# Substitutions in a minibinder against an ABC transporter substrate-binding protein

The binder covers a mostly helical surface on an ABC transporter substrate-binding protein from Comamonadaceae. Alanine, methionine, leucine and aromatic side chains make much of this surface nonpolar, with charged residues and loops alongside.

Target sequence: MGEAGDGFMGVMPYRYYYDTSAKAPMLEKIRAMRPEYQSTAYTQGFLTAMLFTEAAKRTLDAGKPLDGKNLKAALNSIKDFDTGGLIGVPITIKGNSIPVGRVYRADMKAQKMVAASDWISLDK

Starting minibinder, 63 residues: MTREEVIEEIKRKYREAGFDEGAVDEGEIQLEEQMSPSEVDFALEGTLDLLNFDPDFLHNLHN

Computed backbone of the complex, before any changes:
Amino acid sequence: MGEAGDGFMGVMPYRYYYDTSAKAPMLEKIRAMRPEYQSTAYTQGFLTAMLFTEAAKRTLDAGKPLDGKNLKAALNSIKDFDTGGLIGVPITIKGNSIPVGRVYRADMKAQKMVAASDWISLDK
Amino acid sequence: MTREEVIEEIKRKYREAGFDEGAVDEGEIQLEEQMSPSEVDFALEGTLDLLNFDPDFLHNLHN
Repeated sequence: MGEAGDGFMGVMPYRYYYDTSAKAPMLEKIRAMRPEYQSTAYTQGFLTAMLFTEAAKRTLDAGKPLDGKNLKAALNSIKDFDTGGLIGVPITIKGNSIPVGRVYRADMKAQKMVAASDWISLDK
Repeated sequence: MTREEVIEEIKRKYREAGFDEGAVDEGEIQLEEQMSPSEVDFALEGTLDLLNFDPDFLHNLHN
């Protein structure tokens, strides 16, 4: 089964937790805190809080209260946000999604995923 | 911690930072709409870790 499963490819919207192929300072900090594997759902939750905090900062800088209307507007203003490598390119918020991903290939011998593409746009 | 306890702790941290109650509740709804129920627990862990990882960041919003 290992040889039959080797080379499976999939698109991941967040950097694979053990992907050390490039500098990812935020992911490095997270791994120091939680060395055991974390899923892309975990990374999404972590990044969501980062984005909410950025939106709050923008809202307060504009002299506005931290209510839902102002925070939603601030979220939708975010362009080219540096995620600290949780996603390998700067991101722009477009409604419900962040339309980028990276192809990974399964290495069943090493029990890990290996990057098989650059970060690609999923928004077509 | 149970899912409910994690959610209440996250909401508490945001309210202490000055987020309106409507904004806190709306953020939870959007997360649940974007993820399957089985993924929500992992996402909540990630959110809480960010808030615990940089507690001064939320406090520094008000200087």

All structures and binding effects described here are computed predictions, and none was measured.

In the starting model, binder helix 3 lies along the target from A41 to M50, and helix 4 meets target T53, A56 and K57. The binder loop carrying F19 and D20 reaches target L66 and D67. Each candidate makes substitutions in the working design, meaning the best binder so far, and is compared with it.

(1) Q34M/F57Y is expected to be a much weaker binder. Binder Q34, in helix 2, originally grazes target Q44 and N96, while F57, in helix 4, rests on target T53. The candidate has no reliable modelled placement, so the effects of removing an amide and adding a hydroxyl cannot be separated. The starting sequence remains the working design.

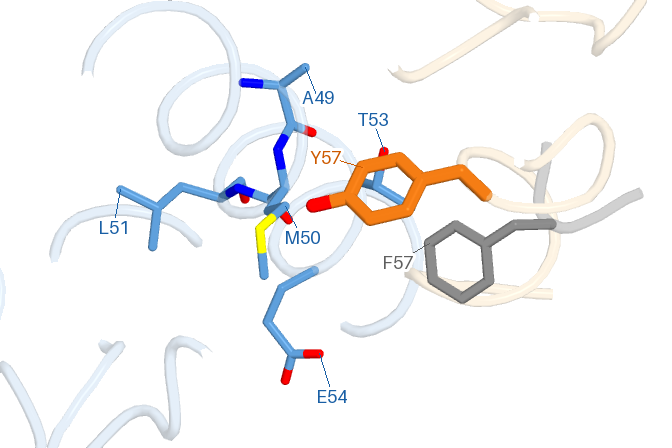
F57Y overlaid on the earlier pose near target A49, M50 and T53, with the old side chain gray, the new one orange and target residues blue. Each close-up shows one of several predicted models, with close polar atoms joined by dashes; the text follows the consensus of the predictions, so the two can differ.

(2) With F19W/D20V, predicted affinity is far lower. In the working design, loop residue F19 contacts target A56, L66 and L71, and its neighbour D20 lies against target D67 and forms a main-chain hydrogen bond with target L66. No dependable complex emerges for the candidate. A larger ring or a branched valine may distort the loop, but neither is tested alone.

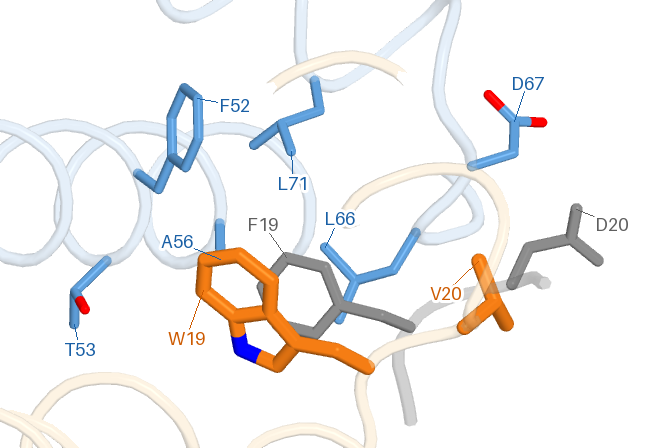
F19W/D20V beside target A56, L66, D67 and L71.

(3) F53A leaves predicted affinity about the same. The phenylalanine in binder helix 3 leans on target K29, whereas alanine only brushes target M33. The ring therefore seems to contribute little at this end of the site. The substitution is not retained.

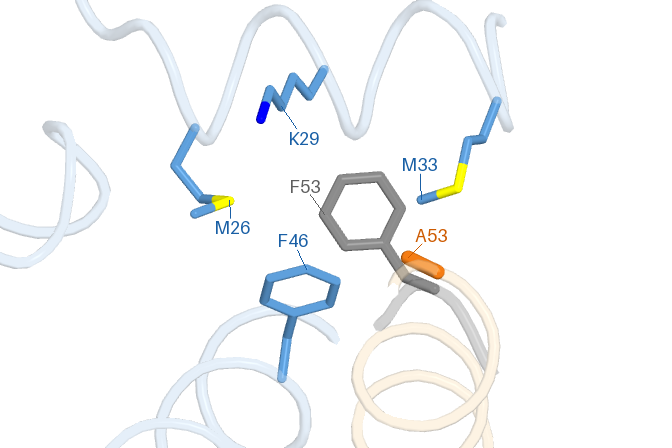
F53A with target M26, K29, M33 and F46.

(4) F19Y/A43M is predicted to diminish binding. Tyrosine adds a hydroxyl to the ring that meets nonpolar target A56, L66 and L71. Methionine enlarges a helix 3 residue that lightly touches target A41, Y42 and G45. Burying a polar group or crowding the helix could be costly, but the candidate's placement is too uncertain to tell.

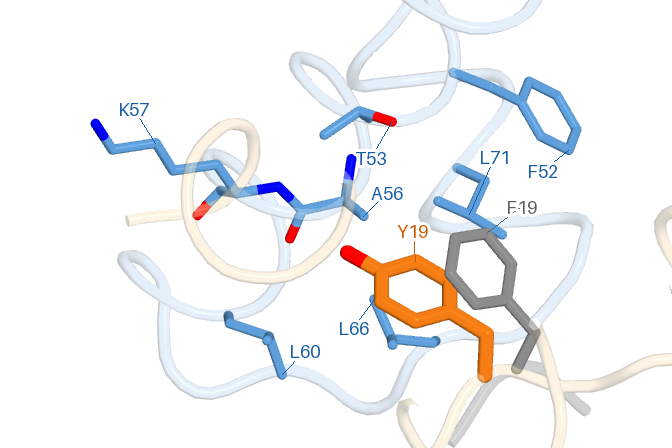
F19Y superimposed on the earlier pose, near target A56, L66 and L71.

(5) The predicted effect of G46A is neutral. In binder helix 3, alanine turns glycine's marginal approach to target Y42, G45 and F46 into real packing. Contacts appear elsewhere with target K72, L75 and L60, but others vanish, including the hydrogen bond from binder T47 to the backbone of target G45. Gains and losses may cancel, and glycine stays.

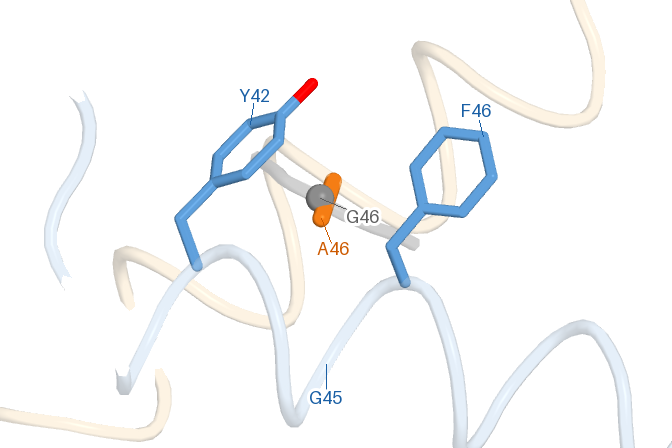
G46A against target Y42, G45 and F46.

(6) E39L/L61M is expected to bind about as well as the working design. Position 39, in helix 3, contacts target A41 with or without a charge. In helix 4, methionine keeps leucine's contacts with target A56 and K57 and adds target T53, while binder H62 reaches target L60. The extra packing brings no evident benefit, and neither substitution is kept.

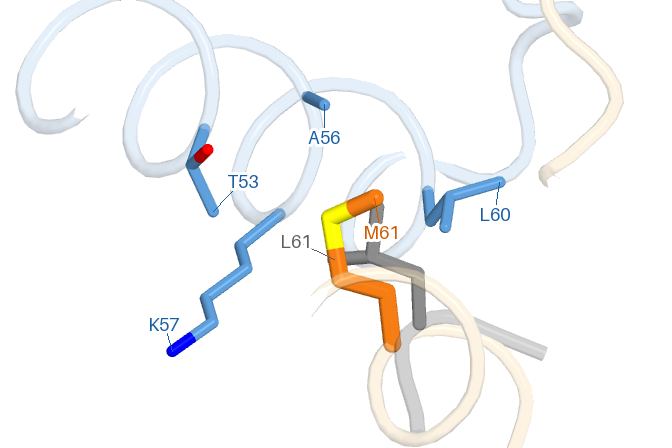
L61M among target T53, A56, K57 and L60.

(7) F57T/L61F has a strongly negative predicted effect. It replaces the helix 4 residues that cover target T53, A56 and K57, making one smaller and more polar and the other bulkier. The candidate cannot be placed with confidence, so no new contacts show which change matters.

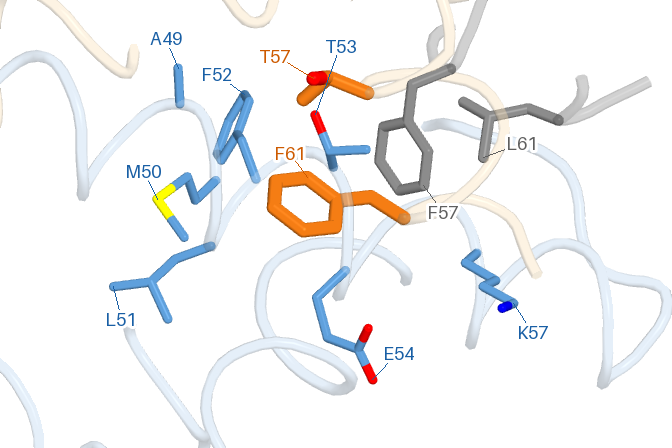
F57T/L61F laid over the earlier pose, near target M50, T53 and K57.

(8) F57T alone is also expected to reduce affinity sharply. The ring that rests on target T53 is removed, and again no reliable complex results. This substitution could thus account for the previous outcome without L61F. Threonine is polar and branches close to the backbone, so it may unsettle helix 4; the result does not establish that the ring itself is needed.

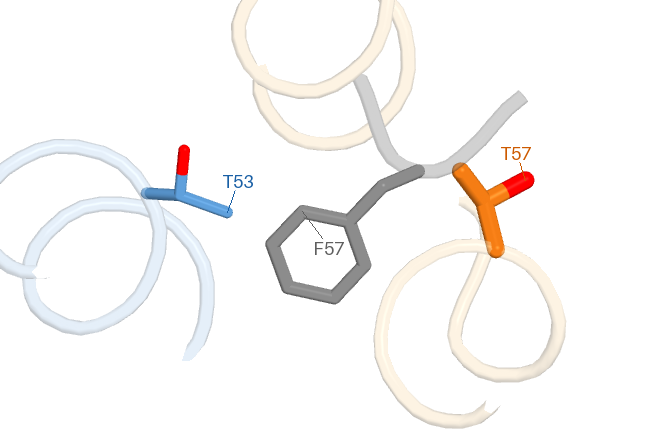
F57T next to target T53.

(9) G27M/F57A is expected to be a much stronger binder. In helix 2, glycine scarcely reaches target F52, but methionine settles against its ring. Alanine at 57 keeps only a faint contact with target T53, and binder M35 leaves target A41. Covering an aromatic ring with a flexible nonpolar chain is a plausible source of the gain, and alanine suits a helix better than threonine, although neither substitution is isolated. The candidate becomes the working design.

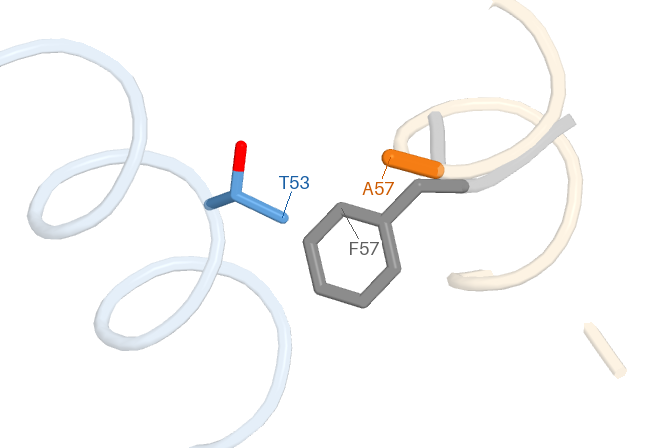
F57A next to target T53.

(10) Predicted affinity is lower with F19I. Phenylalanine spans target A56, L66 and L71, whereas the smaller isoleucine holds only target L66. Binder A23 and Q30 also lose their contacts with target D67 and F52, respectively. New contacts with target T48 and L60 apparently do not compensate in this sequence, and the substitution is set aside.

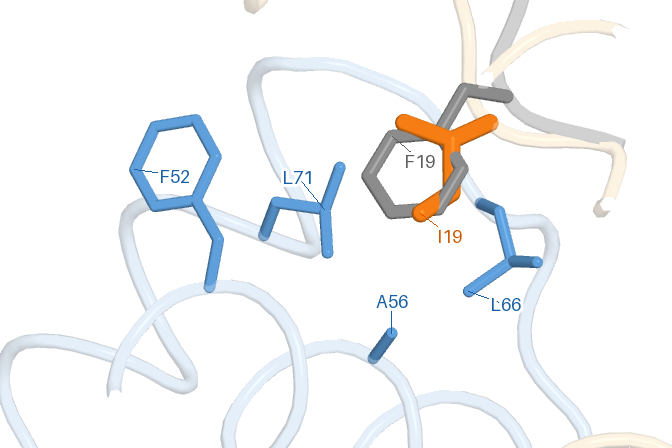
F19I with target F52, A56, L66 and L71.

(11) D20S/E26R is expected to reduce affinity. Serine preserves the main-chain hydrogen bond to target L66 and removes a negative charge near target D67. In helix 2, arginine lies against target K72 as glutamate does, but now brings two positive charges together. That repulsion, or the lost contact of binder Q30 with target F52, may outweigh any relief in the loop.

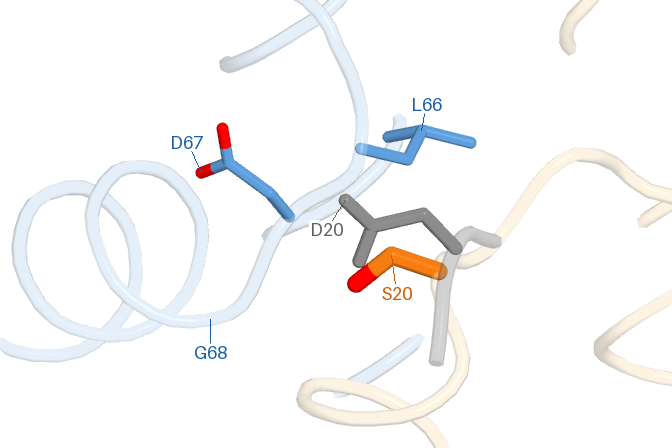
D20S beside target L66, D67 and G68.

(12) L31H makes little difference to predicted binding. Leucine in binder helix 2 touches target T48, while histidine finds no consistent partner, suggesting that this contact is dispensable. Binder Q30 again leaves target F52, so that loss alone is unlikely to explain the previous two outcomes. Leucine is kept.

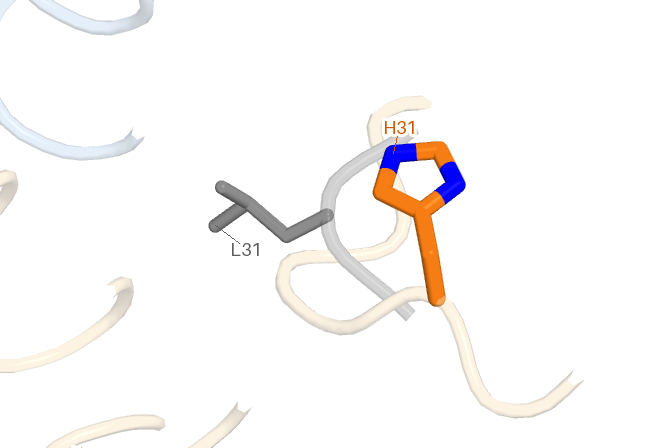
L31H with the old binder overlaid on the new pose and no target residue near enough to draw.

(13) E45Q/D49N is predicted to diminish binding greatly. Both helix 3 acids form salt bridges with target R34 in the working design, and binder D49 also hydrogen-bonds to target Y42 and contacts target M33 and F46. With neutral amides, the binder sits differently: its Q45 has no stable contact, and its N49 bonds to the backbone of target L66. Since side-chain size hardly changes, negative charge at one or both positions probably helps to orient the binder.

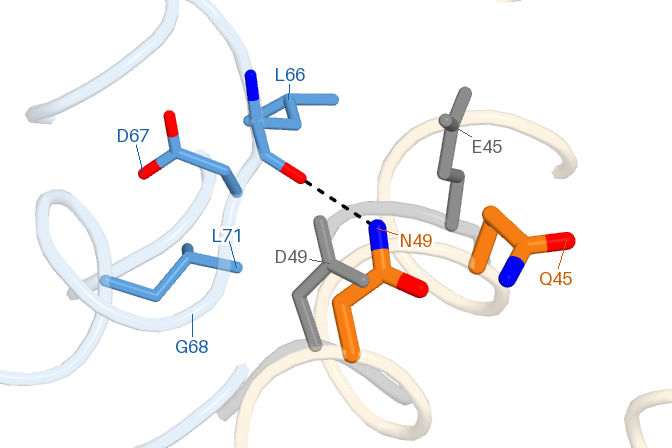
E45Q/D49N with the old binder overlaid on the new pose, near target L66, D67, G68 and L71.

(14) For F19M/L61I, predicted affinity is essentially unchanged. Methionine in the loop retains target L66 and L71 but gives up target A56. Isoleucine in helix 4 keeps target A56 and K57 and adds target T53 and L60. Both sites may accept other nonpolar shapes, or the two effects may offset each other. The working design stands.

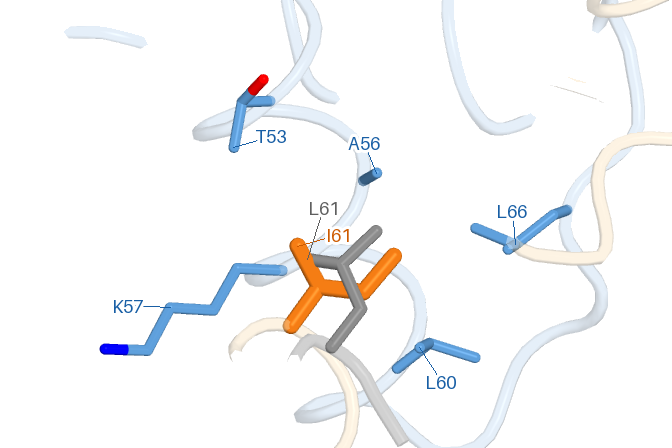
L61I among target T53, A56, K57 and L60.

(15) T47A/L50F is predicted to boost binding. Alanine gives up threonine's hydrogen bond to the backbone of target G45 and only skims the surface. One turn along helix 3, phenylalanine keeps leucine's contacts with target F46, A49 and M50 and extends to target T53. Binder E26, L31 and M35 gain contacts with target F52, G45 and A41, respectively. A small residue beside a larger one may fit this nonpolar patch better, though their separate contributions are unknown. Both are carried forward.

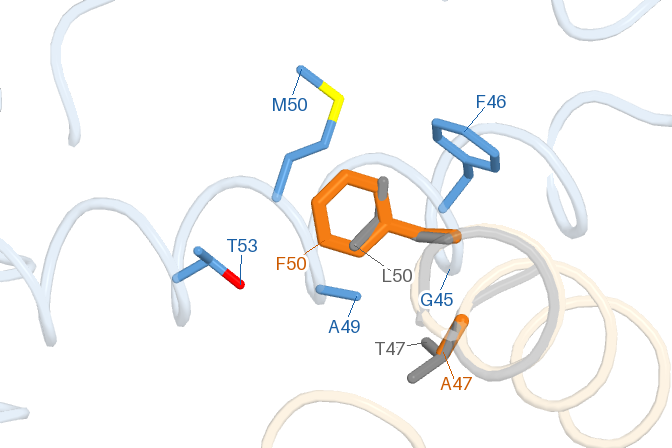
T47A/L50F against target G45, F46, A49, M50 and T53.

(16) E39K/A47V has no appreciable predicted effect. Lysine contacts target A41 just as glutamate does, again suggesting that charge matters little there. Valine sits against target G45, and binder Q34 gains hydrogen bonds to target Q44 and N96, while binder Y14 and A23 lose contacts with target F52 and L71. The exchange appears even, and the pair is not adopted.

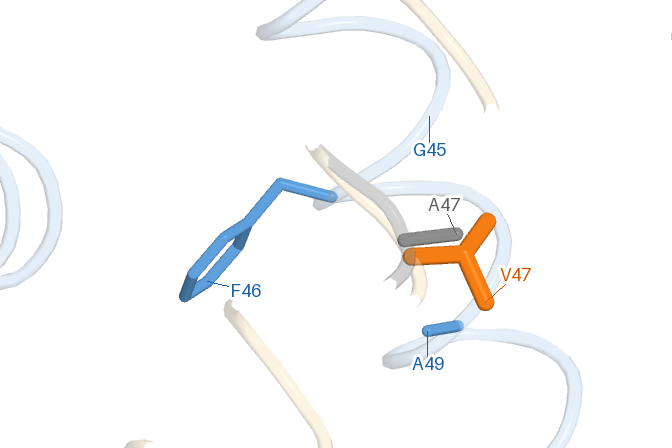
A47V beside target G45, F46 and A49.

(17) F19I, repeated on the current working design, is expected to enhance affinity. As in candidate 10, isoleucine keeps target L66 and loses target A56 and L71, so its own contacts do not explain the reversal. This time binder E26 gains a salt bridge with target K72. The two backgrounds differ only by T47A/L50F, which may let the binder settle differently around the smaller side chain. F19I joins the working design.

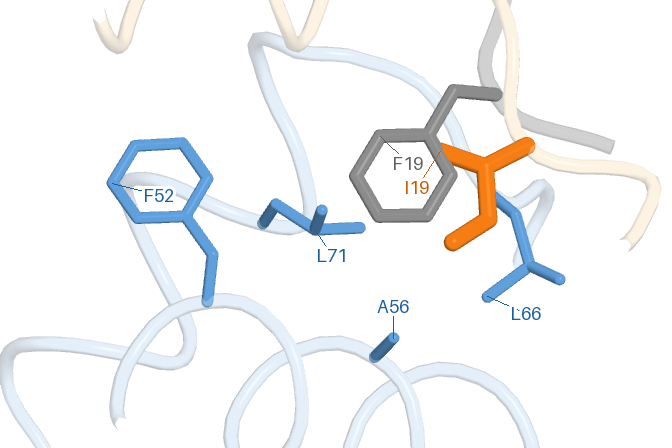
F19I near target F52, A56, L66 and L71.

(18) A47N gives a far lower predicted affinity. Alanine lies just within reach of target G45, F46 and A49, and with asparagine no trustworthy binding arrangement is found. Threonine and valine are accommodated here in earlier designs, so size alone is an unlikely cause. The amide may lack hydrogen-bond partners, or asparagine may destabilize helix 3.

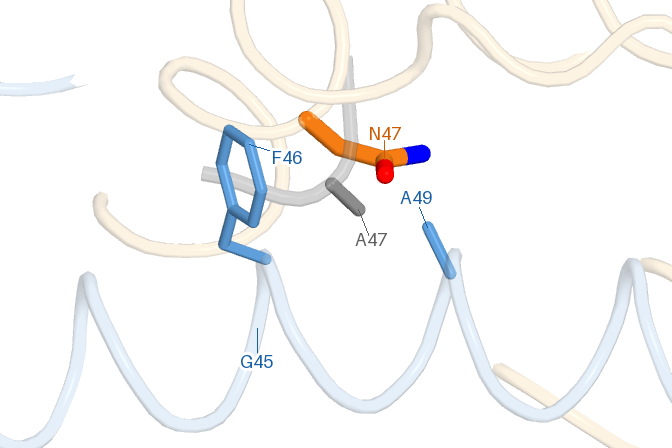
A47N superimposed on the earlier pose, beside target G45, F46 and A49.

(19) The predicted effect of A47F/L61F is negative. The ring at 47 reaches target T48, A49 and F52, and the ring at 61 adds target T53 to leucine's contacts. Binder E26, however, loses its packing against target F52 and K72, along with its salt bridge. The added bulk may displace helix 2, although the responsible ring is not identified. Neither is retained.

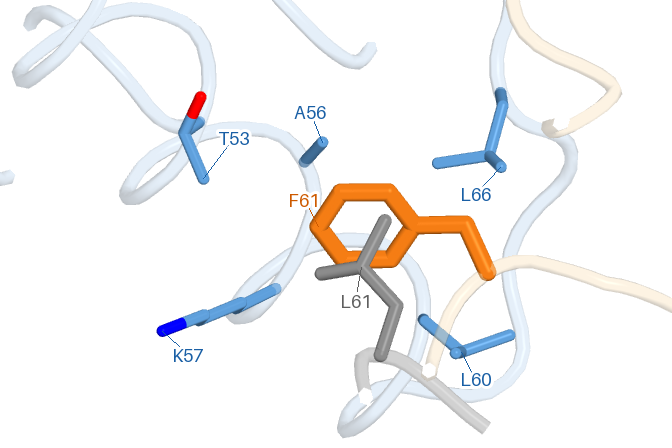
L61F among target T53, A56, K57 and L60.

The best design overall is candidate 17, which carries F19I/G27M/T47A/L50F/F57A. Its interface is modelled with confidence, and its predicted affinity is much higher than that of the starting design.

Final sequence: MTREEVIEEIKRKYREAGIDEGAVDEMEIQLEEQMSPSEVDFALEGALDFLNFDPDALHNLHN

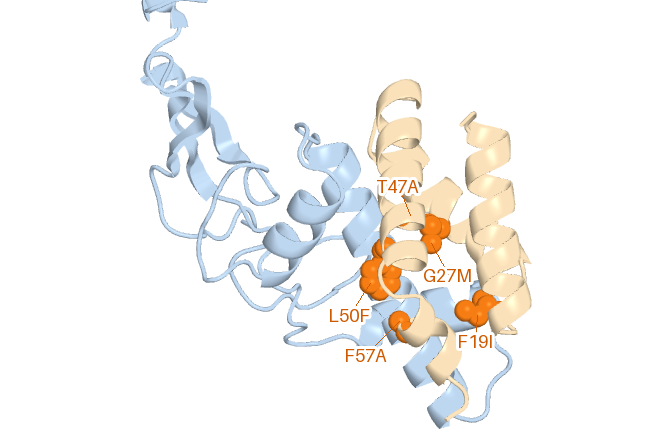
The whole final complex, with the target pale blue, the binder pale orange and side chains that differ from the start as orange spheres.

The predictions favor a binder that covers the target's nonpolar helical face, with methionine at 27 against target F52 and phenylalanine at 50 against target F46, A49 and M50. Each arrives together with an alanine, at 57 and 47 respectively, so the evidence supports them as pairs. A medium-sized nonpolar residue at 61 covers target A56 and K57. Position 19 suits a nonpolar side chain against target L66, with the preferred shape depending on the rest of the binder.

Around this core, the models favor acids facing the target's basic residues: binder D49 at target R34 and Y42, and binder E26 at target K72. The main chain of binder position 20 supplies a hydrogen bond to target L66. Binder positions 31, 39 and 53 appear tolerant of the substitutions tried.

The predictions disfavor threonine at 57 and asparagine at 47. Among paired changes, they disfavor neutralizing 45 and 49, D20S/E26R, phenylalanines at both 47 and 61, and the pairs containing F19W, F19Y or F57Y. Additional contacts do not reliably raise predicted affinity, particularly when existing ones are lost in exchange.